# Nanobody variants against a bacterial URI domain protein

The nanobody covers a mixed surface of strands, helices and loops on its target, a putative bacterial endonuclease containing a URI domain. Nonpolar side chains lie there among exposed backbone groups and charged residues.

Target sequence: MAAMAAAKSDVWFVYVARCADRTLYTGIARDVATRIAQHDAGKGARYTRGRGPLVVCAVRRCKSKTEALRLEIAVKKLPREEKEVLHDARRFRALARKLESERTQPKARARSKMKA

Starting nanobody: EVQLVESGGGLVQPGGSLTLSCAASGSTSGLFNMAWYRQAPGKKRELVAGITIGGYAQYMDSVKGRFTISRDNAKNSVYLQMNSLRAEDTAVYYCAALRSGRADELYWGQGTLVTVSS

The two are predicted to dock like this:
């Protein structure tokens, strides 16, 4: 039990969900199903209050909360059309790999920001 | 560990109806949200309808009022009732399911072809 609890506490997920008003919400959680149930019960983030229930459209496993937070920020910045294709795990993985490459090469990351 | 198998596709006239079914098998405990996607030739796969574990449904605008998603948790199945079909509904329809657990991810079926033609 302790080993399972420690492993679970290290793993986080980024998810994209479609709200009842059809807007897309991005969040992170250790357990996506539990977090969605909280949103549906009105106990979630301020943004989702009154917009539940949520339908999860995409999920990506991350090795740490820091990685999940970084990926969440990147997903939130995407145009809607690009959020809508993250259900394709290859596209979600490509985004995550790009961010990891930019984190280990500060000059490459600066160039990407200048084009945004 | 989760297998999704779609059925019910076929050739149908405009204005006709079809019911798509998707049965989940394997490690189905922890299945959560389920959905139907479709992909027309030359287009991106798009969400058609989704349904929460509590039974709340969402639809894309072009199918609202014509399509109904439902689920049977006892059978680990999701359905798409498609009425008033149009030529633009022609696509391969895919079932998708989120399984919660150690490695959350979307699972996909193999797809079932729906052709709406005179």

All structures and binding effects described here are computed, and none has been measured. Residues are numbered sequentially along each chain, not by an antibody scheme. Each variant is made from the running best and compared with it.

## CDR2 and CDR1 along the target's backbone

Tyr56Arg, in CDR2, gives a predicted gain. The tyrosine rests against target Pro53, and the arginine keeps that contact while adding a hydrogen bond to the backbone of target Gly52. A long side chain ending in hydrogen-bond donors probably suits this loop because it can both lie along the proline and reach a carbonyl. Arg56 is carried forward.

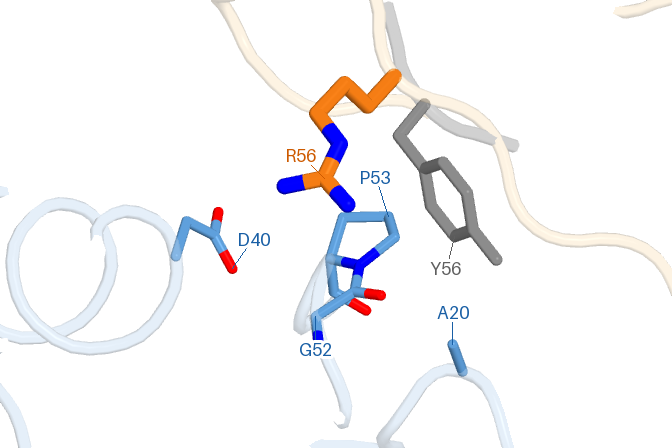
Tyr56Arg, with the old side chain in gray, the new one in orange, and target Ala20, Asp40, Gly52 and Pro53 in blue. Here and below, any dashes link polar atoms that lie close in one sampled model; the text follows the consensus of the predictions, so the two can differ.

With Gln58Met, also in CDR2, the modelled interaction gets stronger. Glutamine hydrogen-bonds to target Arg18 and to the backbone of Arg18 and Pro53, and touches Ala20 and Val55. Methionine gives up those bonds and lies against target Arg18 and Ala20, while binder Asn33 gains contact with target Val56. Nonpolar packing may make up for the lost bonds. Met58 joins the running best.

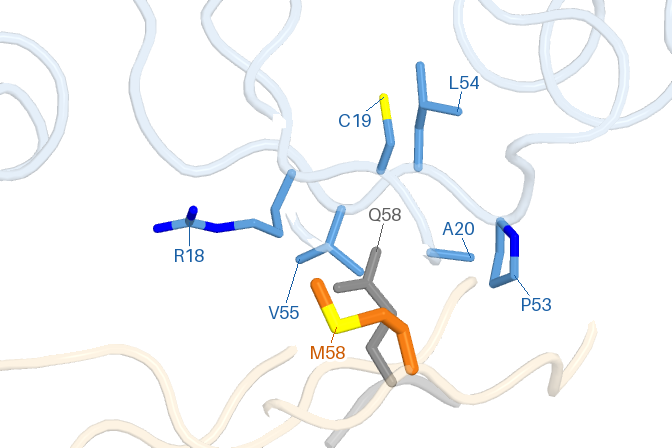
Gln58Met beside target Arg18, Ala20, Pro53 and Val55.

Asn33Asp, in CDR1, is predicted to destabilize the complex severely. Asparagine sits against target Val55 and Val56 and hydrogen-bonds to the Val56 backbone, whereas the aspartate variant cannot be placed reliably on the target. Aspartate has nearly the same shape, so the likely problem is the missing amide donor or a negative charge buried against two valines. Asn33 stays.

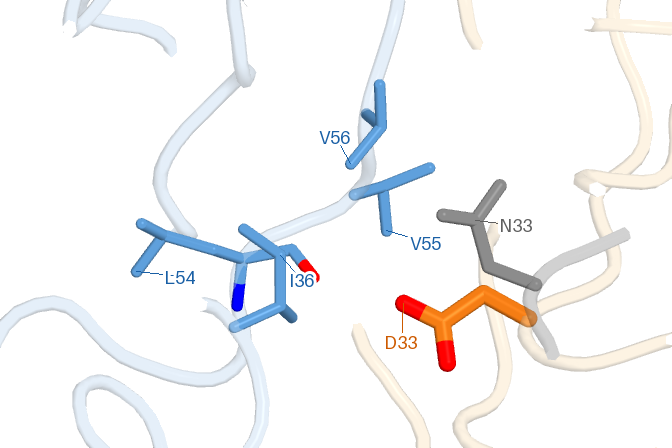
Asn33Asp with target Ile36, Leu54, Val55 and Val56.

## CDR3 positions 102 and 106

Arg102Gly leaves predicted binding about where it was. Neither residue has a lasting contact with the target, which fits the result. Elsewhere, binder Asn33 lets go of target Val56 and bonds to the Leu54 backbone instead. The running best keeps Arg102.

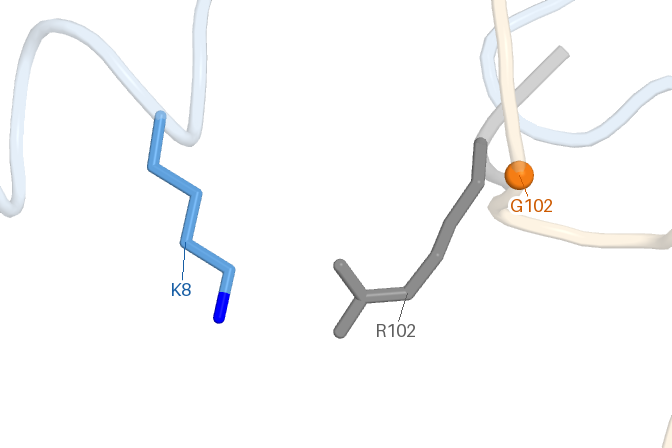
Arg102Gly, shown with target Lys8.

Leu106Pro makes no appreciable difference to the modelled interaction. Leucine leans on target Cys57, while proline only grazes Cys57 and His87, and binder Arg45 loses its contact with target His87. The packing given up here seems to contribute little. Proline is not adopted.

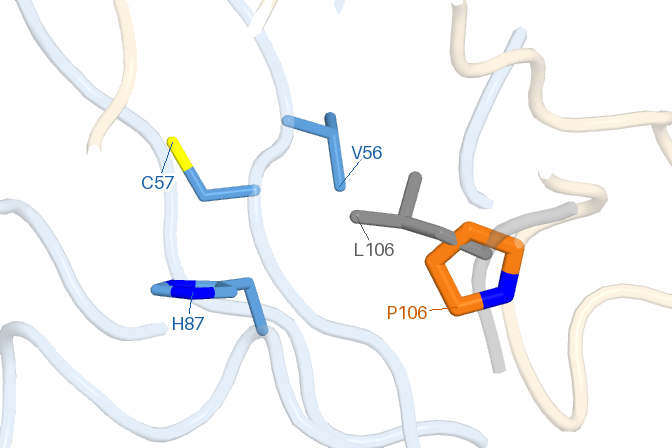
Leu106Pro near target Val56, Cys57 and His87.

## Position 56 paired with other CDR sites

Arg56Ile + Met58Gln brings a large predicted loss. In the running best, Arg56 touches target Pro53 and bonds to the backbone of Asp40 and Gly52, and Met58 lies on target Arg18 and Ala20. The variant has no dependable binding geometry. Gln58 does support a defined complex alongside Arg56 in the earlier Tyr56Arg variant, so suspicion falls mainly on isoleucine, whose short, branched side chain cannot hydrogen-bond. Neither substitution is kept.

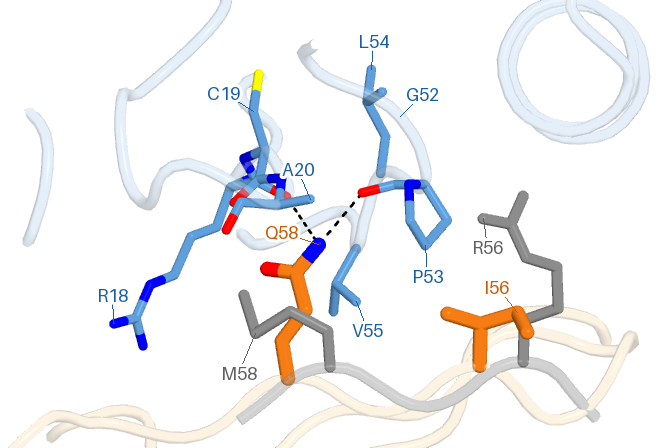
Arg56Ile + Met58Gln with target Arg18, Ala20, Gly52, Pro53 and Val55.

Under Arg56Tyr + Asp104Asn, the modelled interaction gets much weaker. The pair replaces the arginine that bonds to the target backbone and the CDR3 aspartate that touches target Arg61, and no trustworthy placement emerges. Undoing the earlier gain at position 56 plausibly contributes, but the two effects cannot be separated. The running best is unchanged.

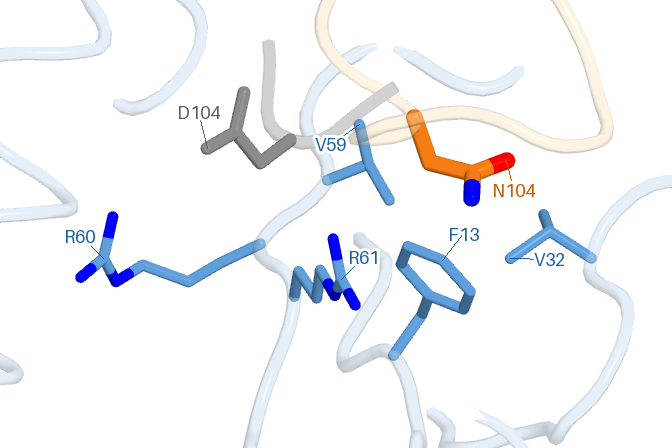
Asp104Asn, with the variant laid onto the earlier design's pose, among target Phe13, Val32, Val59, Arg60 and Arg61.

## CDR3 beside the target's strands

Leu106Gln is roughly neutral for predicted binding. Leucine's packing against target Cys57 gives way to a hydrogen bond from glutamine to that residue's backbone. One modest contact appears to stand in for another, and together with the proline variant this suggests a tolerant position. Leu106 remains.

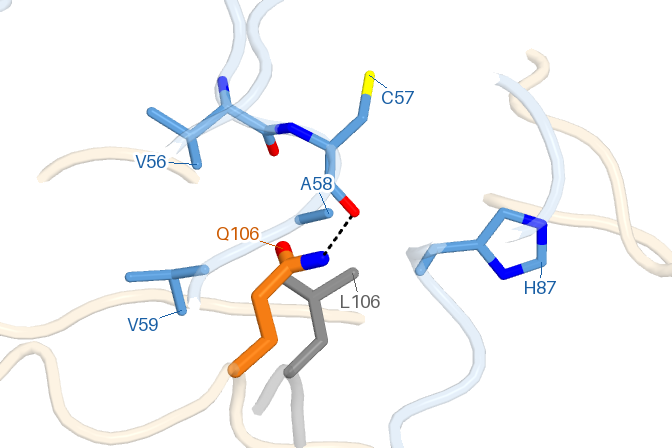
Leu106Gln alongside target Val56, Cys57, Ala58, Val59 and His87.

A predicted loss follows from Glu105Asp. Glutamate only skims target Val59, Ala89 and Arg93. The shorter aspartate skims just the first two, while binder Asp61 picks up contact with target Arg22. A weaker attraction to Arg93 is possible, but such faint contacts do not really explain the result. Glu105 is retained.

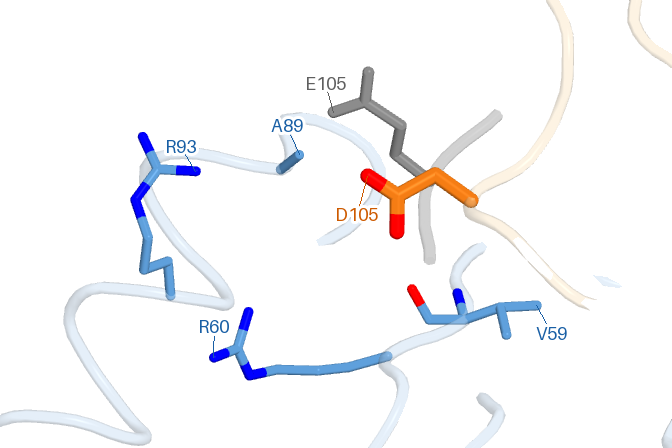
Glu105Asp with target Val59, Arg60, Ala89 and Arg93.

Ala103Val + Leu106Tyr is predicted to destabilize the complex. Binder position 103 merely brushes target Phe13 with either side chain. At position 106, contact moves from target Cys57 to Val56, where tyrosine both packs and bonds to the backbone. Added bulk at either site may be hard to accommodate, though the contacts do not show which substitution is responsible. Both are dropped.

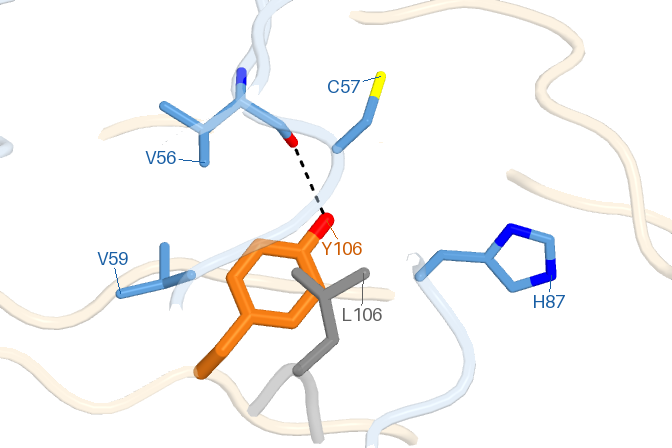
Leu106Tyr next to target Val56, Cys57, Val59 and His87.

Asp104Gln is predicted to stabilize the complex. Aspartate lies against target Arg61, whereas glutamine settles on target Phe13 and Val32 and hydrogen-bonds to the backbone of Arg30 and Val32. One more methylene and the absence of charge probably let it reach this partly nonpolar site and sit there comfortably. Gln104 becomes part of the running best.

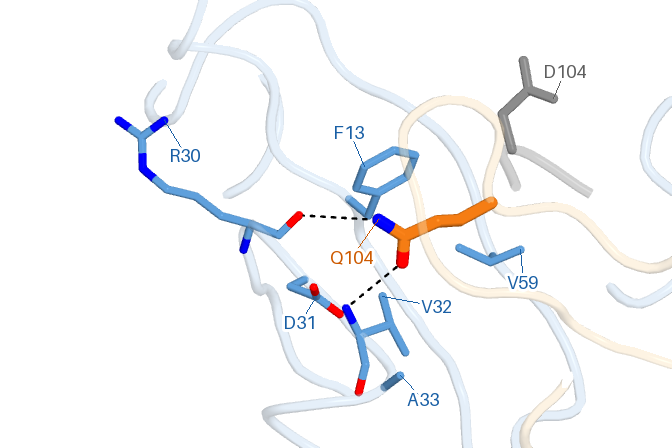
Asp104Gln, with the old binder laid onto the new pose, near target Phe13, Arg30, Asp31 and Val32.

## CDR1 and the start of CDR2

With Leu31Ile, in CDR1, the modelled interaction holds steady. Neither isomer stays in touch with the target, so moving the side chain's branch point has little to act on. The running best keeps Leu31.

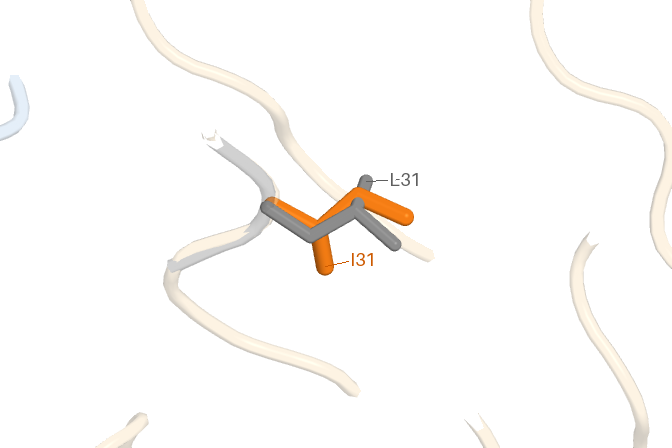
Leu31Ile, with no target residue close enough to be drawn.

Phe32Leu, one position along, makes the modelled interaction weaker. The phenyl ring covers Val32 and Ala33 on a target helix, but leucine reaches only Ala33, and binder Leu106 also loses touch with target His87. Leucine is hydrophobic too, so the ring's broader surface is probably what matters. Phe32 stays.

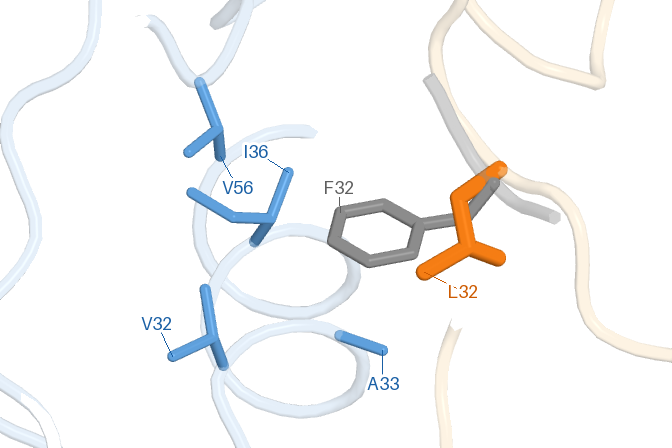
Phe32Leu facing target Val32, Ala33, Ile36 and Val56.

Ile51Val, in CDR2, yields neither a predicted gain nor a loss. Both side chains make only glancing contact with target Val55, so the missing carbon apparently costs the interface little. Ile51 is retained.

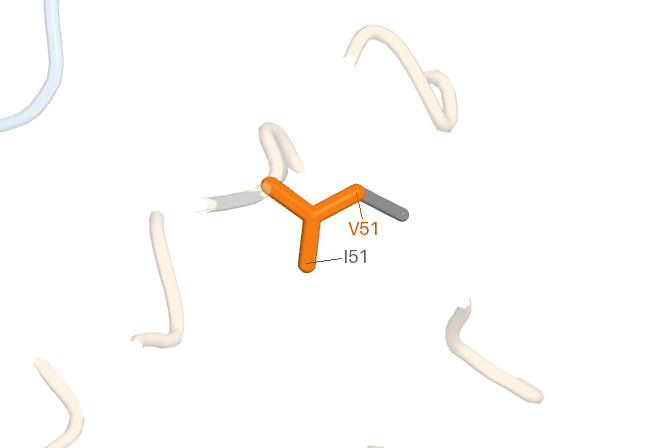
Ile51Val, with no target residue within drawing distance.

## Position 104 at target Phe13 and Val32

Gln104Asn produces a large predicted loss. Asparagine still touches target Phe13 and Val32 and bonds to the Val32 backbone, but the bond to Arg30 is gone. Binder Phe32 gains contact with target Ile36, while binder Leu106 loses target His87. Since the amide group is the same, shorter reach is the likely cause, although the contact changes look modest for so large an effect. Gln104 is kept.

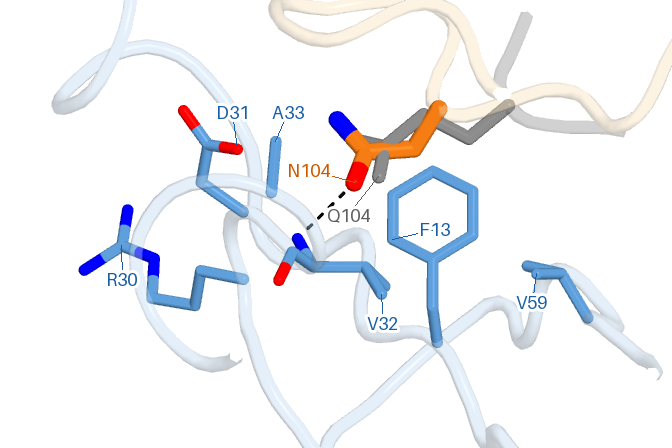
Gln104Asn among target Phe13, Arg30, Asp31 and Val32.

For Gln104Met, predicted binding is essentially unchanged. Methionine makes neither backbone hydrogen bond, but it packs against target Val59 as well as Phe13 and Val32. Binder Phe32 shifts from target Val32 to Val56, and binder Arg102 comes near the like-charged target Arg61. The bond to target Arg30 is therefore not indispensable. What glutamine and methionine share is a long, uncharged side chain, which may be the real preference here. The running best stays with Gln104.

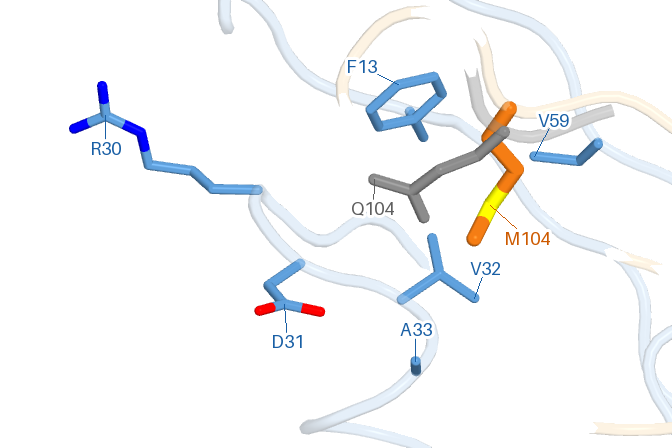
Gln104Met among target Phe13, Arg30, Val32 and Val59.

## CDR2 position 58 and CDR3 position 98

Met58Gln + Leu98Phe gives a predicted gain. Met58 lies against target Arg18 and Val55 in the running best. Glutamine keeps the Val55 contact and hydrogen-bonds to target Arg18 and to the backbone of Arg18, Cys19 and Pro53. Binder Leu98 touches only target Val56, whereas phenylalanine spans Val32, Ala33, Val56 and Val59, bridging helix and strand.

Other contacts adjust as well. Binder Phe32 trades target Val32 for Ile36, the backbone of binder Leu47 bonds to target Arg18, and binder Met60 leaves target Arg18 and Arg22. Because methionine outranks glutamine at position 58 in an earlier variant, fuller nonpolar coverage by Phe98 is a plausible source of the gain, but no variant tests it alone. Both substitutions are carried forward.

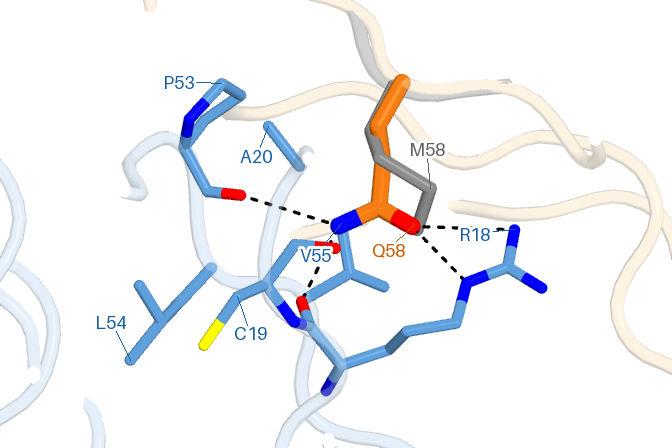
Met58Gln beside target Arg18, Cys19, Pro53 and Val55.

## The whole interface

The Met58Gln + Leu98Phe variant is the best design overall, with a large predicted gain over the start and a confidently modelled interface. It differs from the start by Tyr56Arg + Leu98Phe + Asp104Gln, since position 58 returns to glutamine.

Final nanobody: EVQLVESGGGLVQPGGSLTLSCAASGSTSGLFNMAWYRQAPGKKRELVAGITIGGRAQYMDSVKGRFTISRDNAKNSVYLQMNSLRAEDTAVYYCAAFRSGRAQELYWGQGTLVTVSS

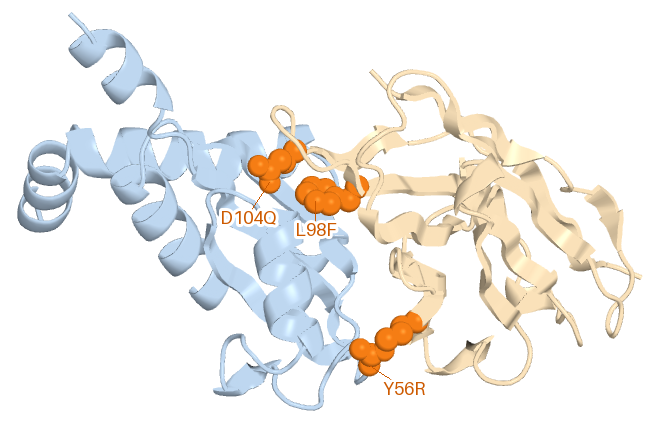
The whole final complex, with the target in pale blue, the binder in pale orange and the side chains that differ from the start as orange spheres.

The predictions favor a binder that covers the target's nonpolar patch of Val32, Ala33, Ile36, Val56 and Val59 with broad side chains. Phenylalanine is preferred to leucine at binder position 32, and the best design also has it at 98, though that support comes from a paired substitution.

Around this patch, they favor side chains that can reach the target's backbone: a neutral amide at binder position 33 for target Val56, and arginine at binder position 56 for the Gly52 and Pro53 loop. Binder position 104 does best with a long, uncharged residue, glutamine or methionine, against target Phe13. Position 58 can meet target Arg18 through either methionine's packing or glutamine's hydrogen bonds. The framework adds contacts whose importance is untested, including a salt bridge from Lys44 to target Glu84 and packing of Arg45 and Trp108 on target His87.

Binder positions 31, 51, 102 and 106 tolerate the single substitutions tried. The predictions argue against aspartate at 33, the shorter aspartate or asparagine at 104, and shortening Glu105. They also disfavor both pairs that remove Arg56, and valine at 103 combined with tyrosine at 106.